Designing a minibinder against a bacterial sulfurtransferase

A methionine lies at the heart of this site on a bacterial sulfurtransferase, on a helix that mixes greasy side chains with arginines. Beside it are a short helix bearing a valine and an asparagine, and loops rich in charged residues.

The target sequence: MSDAPIDQNTGLPEDYGFREEDEITPRETKRRLDASDGLVVIDCREDDELQTSKLDQAVHIPLGRLVNEVDDVADDLPSGKDTPTVILCRTGRRSLMAALALRRMGFTDIKSVAGGIDLWARDIDTTLKRY

The starting design, a helical minibinder of 87 residues: QLKAEDLADYLKSYKGKPLSKEELSALQKRIFKILEDIFDGEDPYSKDGREAFREFVEKIQSIFEPLIKENRRRRRERRRRRRRRRR

This is the structural model for those sequences.
């Protein structure tokens, strides 16, 4: 569990090293969800992690299924592999791996949520339990 | 410390090996567990740690993705052969 200070202008930990081509901030994710502009959030954590905290708007697809069954996952999305999609995990590691893998498998608009649900719980929704 | 090279060598041992859908899922779960263990205790938000993790991921994916694609190709080929035999 990280307690690194959050930059108030970005909502990211100081000196985070954000890469816009691969990542989206929790704040921008929240903005797009609130705007209902077609963004799909996939939570790629294991089942037991969702018992601690979860985003109700996220679709739960564990990492192994997400990457190993990518065509089936895409078939369930509104625009297939062109669906604007972001991947969420605990702290951004698994989701970065998933986002890069799905991009190589044909997803055209996919990013990882920076800092995962941990940063989301710090900067977006403080009622969520961190672990 | 376990290194990207050790994990890469482990993955290459599966080159050409036909894996079921279940076996691939188990392998992916094991790979992610190994990566989690390598980075256990590191601040997930530190710039240097994140850059190291990203480099690791890129190397592993360059090895792992072709193995997944080859096994998916073999599974589709076997399904097509079974359909032809039923005719």
């Amino acid at each position: 569990m990280s307690d690194a200070p959050i930059d108030q202008n970005t909502g990211l930990p100081e000196d985070y090293g954000f890469r816009e081509e691969d990542e989206i901030t929790p704040r921008e994710t929240k903005r797009r969800l609130d705007a209902s502009d077609g963004l799909v959030v996939i939570d790629c954590r294991e089942d037991d992690e969702l018992q601690t905290s979860k985003l109700d708007q996220a679709v739960h697809i564990p990492l192994g299924r997400l990457v190993n069954e990518v065509d089936d996952v895409a078939d369930d999305l509104p625009s297939g592999k062109d669906t604007p999609t972001v991947i969420l995990c605990r702290t951004g590691r698994r989701s970065l791996m998933a986002a890069l893998a799905l991009r190589r498998m044909g997803f055209t608009d996919i990013k990882s949520v920076a800092g995962g649900i941990d940063l989301w719980a710090r900067d977006i929704d403080t009622t969520l339990k961190r672990y | 410390q376990l290194k990207a090279e050790d994990l890469a060598d482990y993955l290459k041992s599966y080159k050409g090996k036909p894996l079921s859908k279940e076996e691939l899922s188990a392998l992916q779960k094991r790979i992610f567990k190994i990566l989690e263990d390598i980075f256990d205790g590191e601040d997930p938000y530190s710039k240097d740690g994140r850059e190291a993790f990203r480099e690791f991921v890129e190397k592993i994916q360059s090895i792992f993705e072709p193995l997944i694609k080859e096994n998916r190709r073999r599974r589709r080929e076997r399904r097509r052969r079974r359909r032809r035999r039923r005719r």

All structures and outcomes here were predicted by computer, and none was tested in the laboratory. Each variant was built on the working design, meaning the best one so far, and compared with it.

S62D, in the binder's third helix, scored about level with the working design. Ser62 had only grazed the target's Arg104, whereas aspartate formed a salt bridge with it. An exposed ion pair may barely repay the cost of shedding water, and the serine stayed.

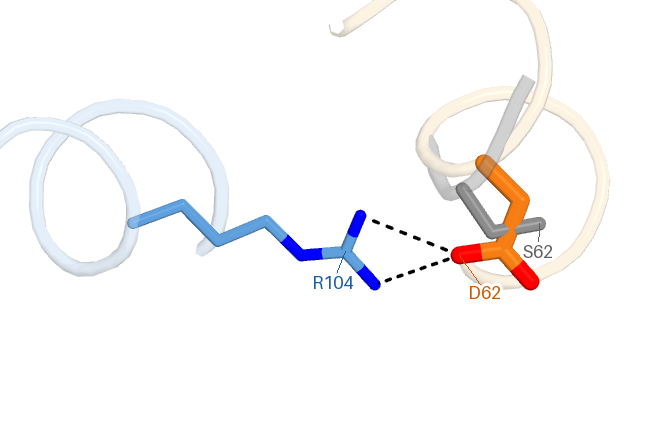
S62D beside the target's Arg104, with the old side chain gray, the new one orange and target residues blue. These views use one predicted model apiece and draw its polar contacts as dashes; the text follows the consensus of the predictions, so the two can differ.

F32L, in the second helix, was computed to be neutral. Like phenylalanine, leucine lay against the target's Leu63 and Met97, and it also reached Arg94, while the binder's Tyr45 lost a hydrogen bond to the backbone of the target's Leu119. Either hydrophobic side chain appeared to serve, and Phe32 was retained.

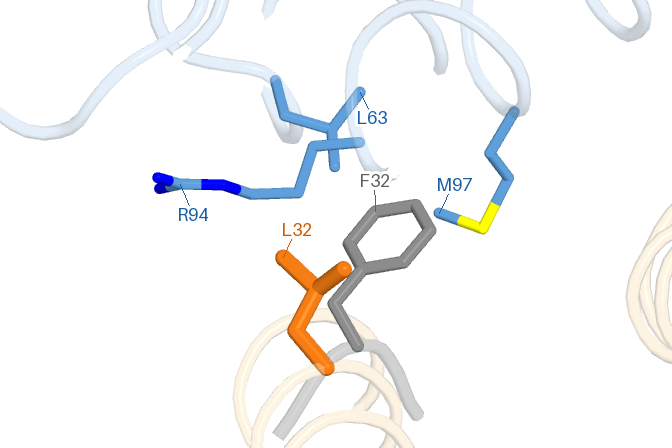
F32L with the target's Leu63, Arg94 and Met97.

D9E brought no predicted gain or loss and was not kept. Neither acid at this first-helix position had a lasting contact with the target, although the binder's Gln61 slipped off the target's Leu100.

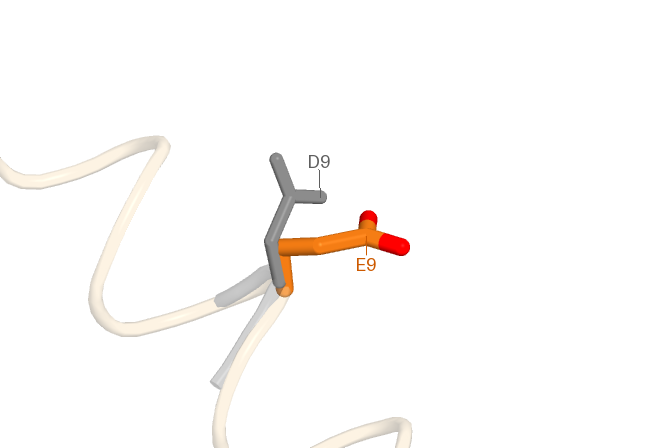
D9E, with no target residue near enough to draw.

K15I also left the prediction about where it was, and was set aside. This binder loop position stayed clear of the target as either lysine or isoleucine. Again the binder's Gln61 lost touch with the target's Leu100, at no evident cost.

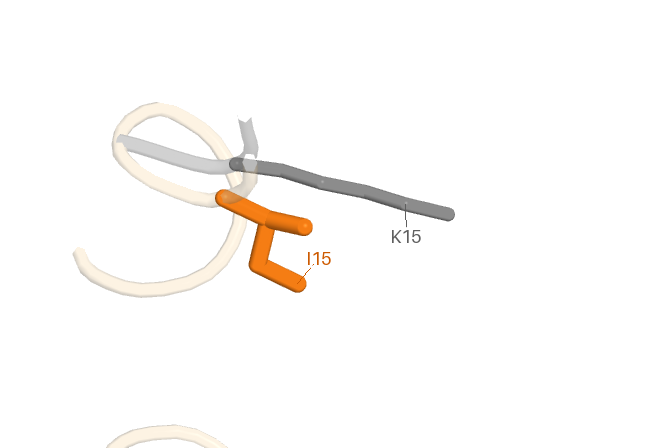
K15I, with no target residue within drawing range.

F39M was a predicted loss. In the second helix, Phe39 had rested against the target's Arg93, which methionine hardly reached, and the binder's Tyr45 lost its bond to the target's Leu119 backbone. A flat ring probably gives an arginine a better surface than a flexible chain does, and the phenylalanine remained.

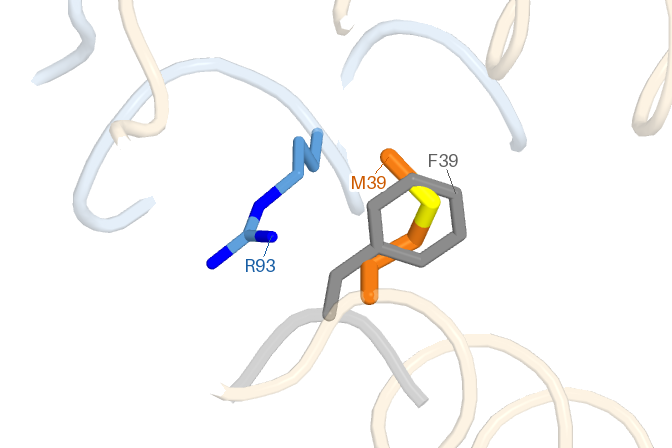
F39M next to the target's Arg93.

S25A+K29T scored above the working design and took its place. In the second helix, Ser25 had only brushed the target's Asn68, and Lys29 the target's Glu46. Now Ala25 nestled against Asn68 with a backbone hydrogen bond, and Thr29 hydrogen-bonded to it too. The binder's Gln28 and Phe32 made new contacts with the target's Val67, as did the binder's Glu36 with the target's Arg94, while binder Lys21 and Asp43 let go of target Glu69 and Ser2, respectively. Smaller side chains may have let the helix settle closer, but neither replacement can be credited alone.

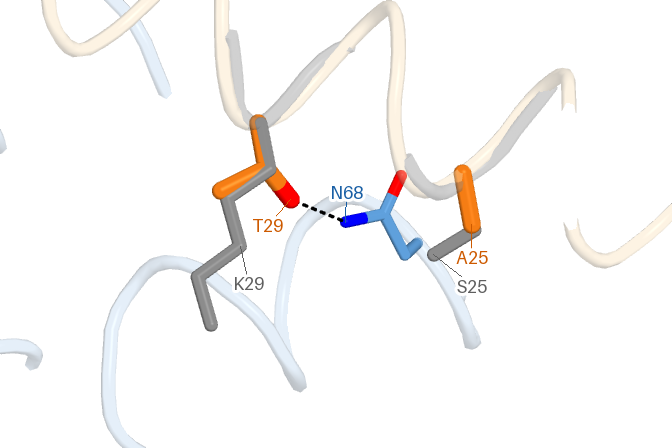
S25A+K29T at the target's Asn68, with the old binder superimposed on the new pose.

A25L was computed to be unfavorable. Leucine touched the target's Gly64 as well as Asn68, but the backbone hydrogen bond to Asn68 disappeared, as did the bond from the binder's Gln28 to the target's Val67 backbone. The extra bulk seemed to hold the helices apart, so Ala25 stayed.

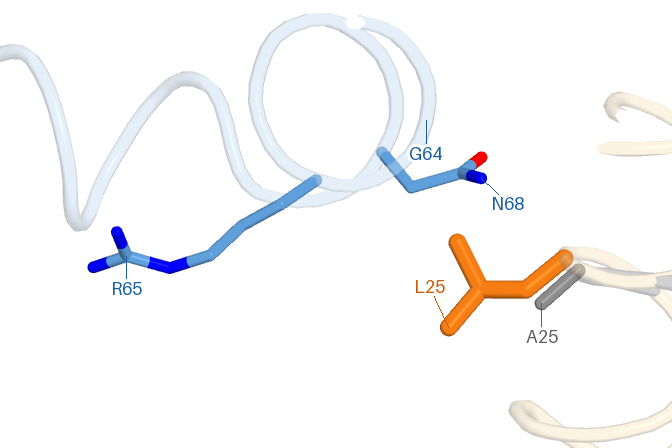
A25L with the target's Gly64, Arg65 and Asn68, the old binder overlaid on the new pose.

Q61L, in the third helix, was expected to enhance affinity and was carried forward. Glutamine had hydrogen-bonded to the backbone of the target's Met97 and leaned on Leu100 and Ala101. Leucine gave up the bond but lay against Leu100, Ala101 and Arg104, a largely nonpolar patch that plausibly suits it better than an amide. The binder's Glu58 also gained contact with the target's Leu100 and a salt bridge to Arg104, and the binder's Lys47 met the target's Tyr16.

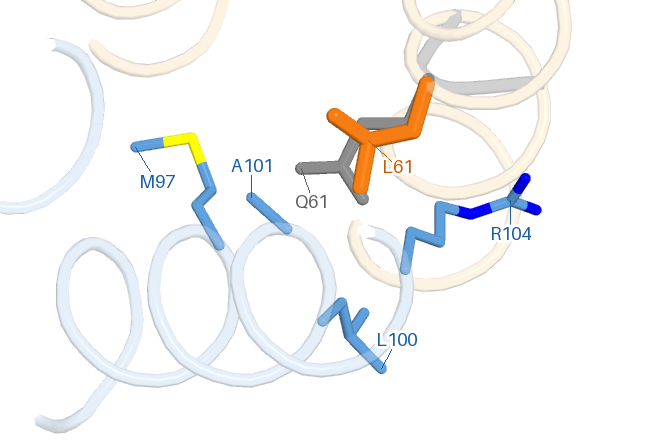
Q61L among the target's Met97, Leu100, Ala101 and Arg104.

I68R gave a predicted gain and joined the working design. By then the binder's Ile68, farther along the third helix, made only glancing contact with the target's Met105, whereas arginine lay firmly against it. Its longer reach may have mattered more than its charge, and the gain came even though the binder's Glu65 lost its salt bridge to the target's Arg104.

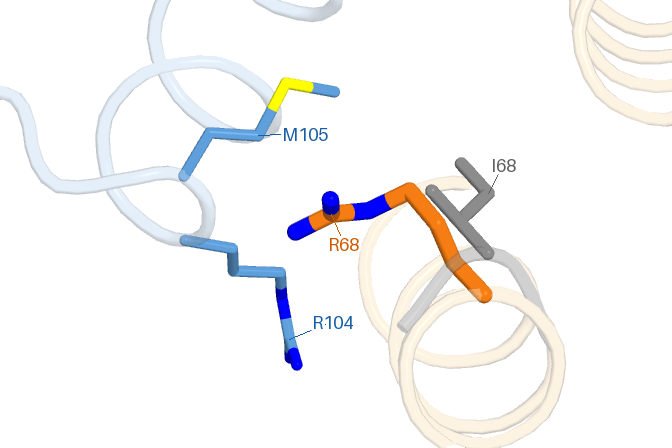
I68R near the target's Arg104 and Met105.

E58Y scored below the working design and was dropped. Tyrosine at this third-helix position kept the contact with the target's Leu100 and added a hydrogen bond to Asp22, but forfeited the salt bridge to Arg104. With the binder's Glu65 already disengaged, that ion pair may have been hard to spare.

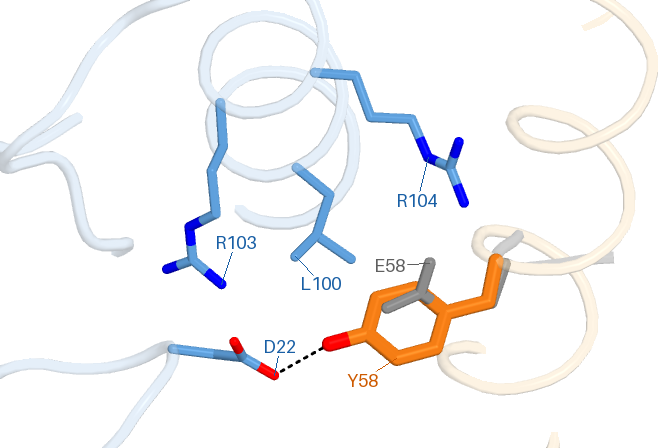
E58Y with the target's Asp22, Leu100, Arg103 and Arg104.

Y10K made no appreciable computed difference and was not adopted. Neither the ring nor the lysine at this first-helix position engaged the target in a sustained way.

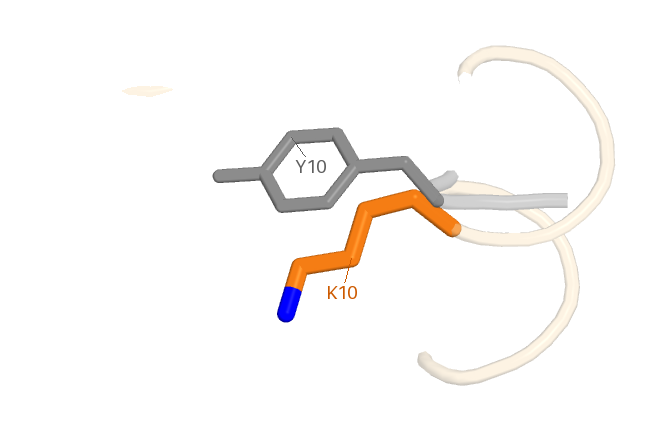
Y10K, with no target residue close enough to show.

K17A+F39Y was expected to reduce affinity and was discarded. Binder loop position 17 had no persistent target contact before or after, and Tyr39 reproduced phenylalanine's packing and backbone hydrogen bond with the target's Arg93. The binder's Glu51 did lose its salt bridge to the target's Arg19, but the contacts did not reveal which replacement was responsible.

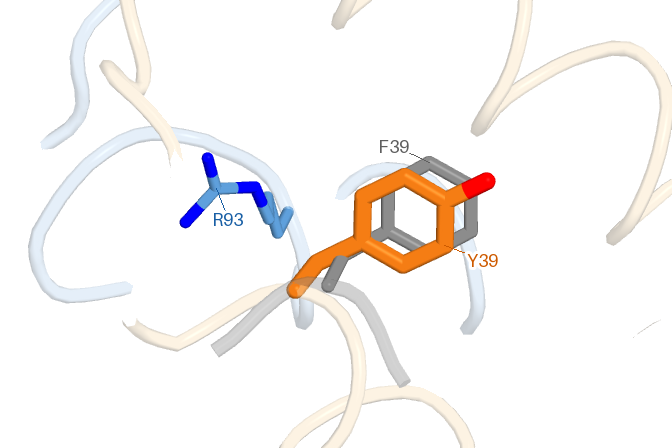
The F39Y replacement of K17A+F39Y, beside the target's Arg93.

E42V scored much like the working design, which stood unchanged. This binder loop residue hydrogen-bonded to the target's Arg93 through its backbone, which valine could do just as glutamate had.

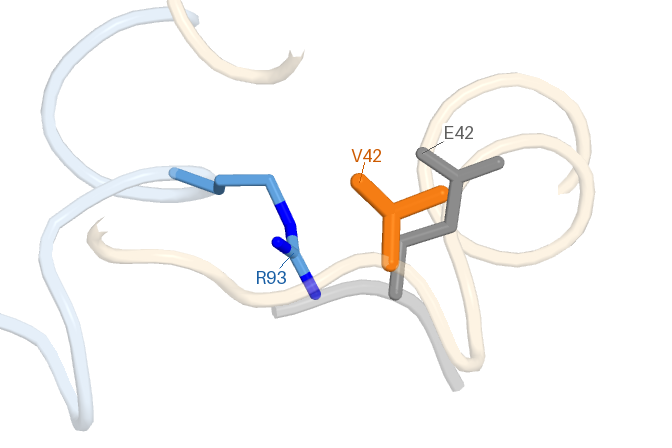
E42V and the target's Arg93.

I34E+S62D was computed to be neither favorable nor unfavorable, and was left behind. Position 34 in the second helix stayed out of the interface. Asp62 again bridged to the target's Arg104, but the binder's Glu58 lost its hold on Arg104 and Leu100 and sat near the target's like-charged Asp22. The binder's Ala25 also lost its bond to the target's Asn68. One acid seemed simply to displace another at the arginine.

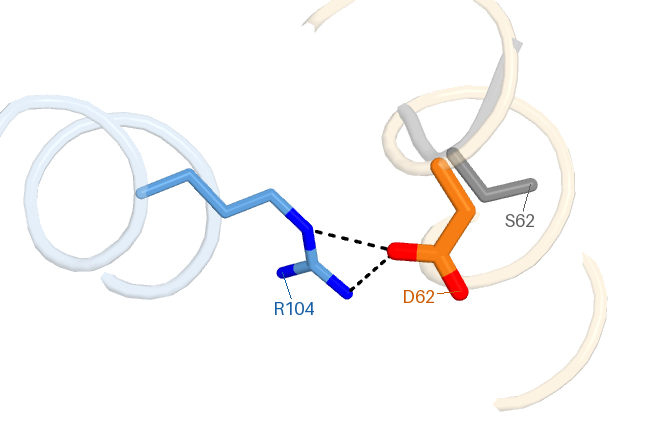
The S62D replacement of I34E+S62D, facing the target's Arg104.

F39Y+E65D produced no clear predicted change and was not taken up. Tyr39 again preserved the contacts with the target's Arg93. In the third helix, Asp65 lay against the target's Arg104 and formed a salt bridge where glutamate had scarcely touched it, while the binder's Ala25 lost its bond to the target's Asn68. The result hinted that tyrosine was tolerable at 39, although it was never tried alone.

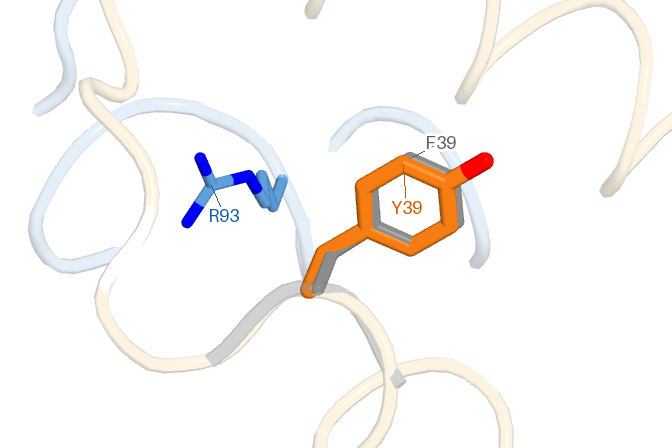
The F39Y replacement of F39Y+E65D, alongside the target's Arg93.

Q28W led to a large predicted loss and was rejected. In the second helix, Gln28 had rested on the target's Val67 and hydrogen-bonded to both its backbone and Asn68. Tryptophan reached the target's Val67, Met97 and Ala101 but made neither bond. The binder's Ala25 and Thr29 lost their bonds to Asn68 as well, and its Phe32 left the target's Val67 while gaining contact with Arg94. The bulky ring apparently disrupted a whole polar network, which the new hydrophobic contact could not make up for.

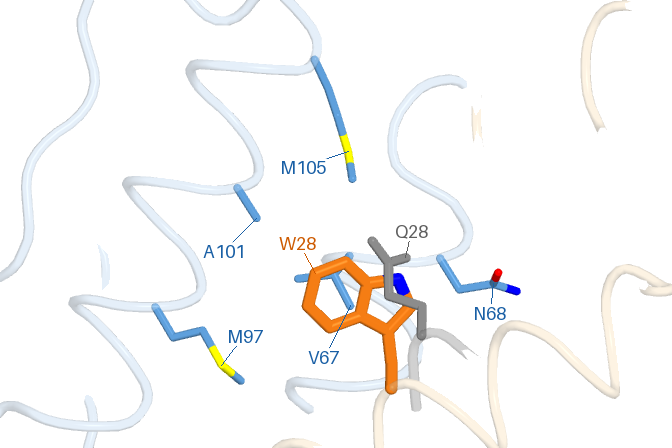
Q28W amid the target's Val67, Asn68, Met97, Ala101 and Met105.

The best design overall carried S25A+K29T+Q61L+I68R. It scored far above the starting design, and its interface was predicted with confidence.

Its sequence: QLKAEDLADYLKSYKGKPLSKEELAALQTRIFKILEDIFDGEDPYSKDGREAFREFVEKILSIFEPLRKENRRRRRERRRRRRRRRR

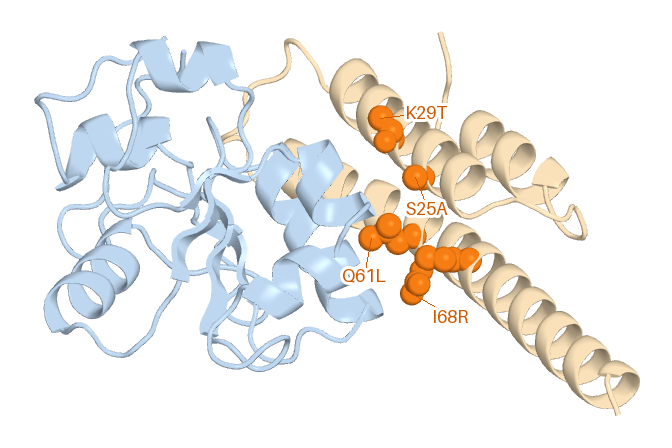
The whole final complex, with the target pale blue, the binder pale orange and side chains that differ from the start as orange spheres.

The predictions favor a binder that surrounds the target's Met97 with hydrophobic side chains, here at binder positions 32, 35, 53 and 57, with phenylalanine or leucine serving at 32. Leucine at binder position 61 suits the target's Leu100 and Ala101, arginine at 68 reaches the target's Met105, and an aromatic ring at 39 suits the target's Arg93. The target's Val67 and Asn68 call for a close, hydrogen-bonded fit, supplied by the binder's Ala25, Gln28 and Thr29.

Around this core, the modelled interface pairs the binder's Glu36, Glu51 and Glu58 with the target's Arg94, Arg19 and Arg104, respectively, and the binder's Arg50 and Arg54 with the target's acidic Asp22 and Glu23 patch. The binder's Tyr45 sits among the target's Tyr16, Gly115 and Asp118. Of these positions, only 58 was varied, and there glutamate was preferred to tyrosine.

The predictions argue against bulk at binder positions 25 and, above all, 28, and against methionine at 39. They offer little reward for extra acids aimed at the target's Arg104, or for changes at positions that do not meet the target.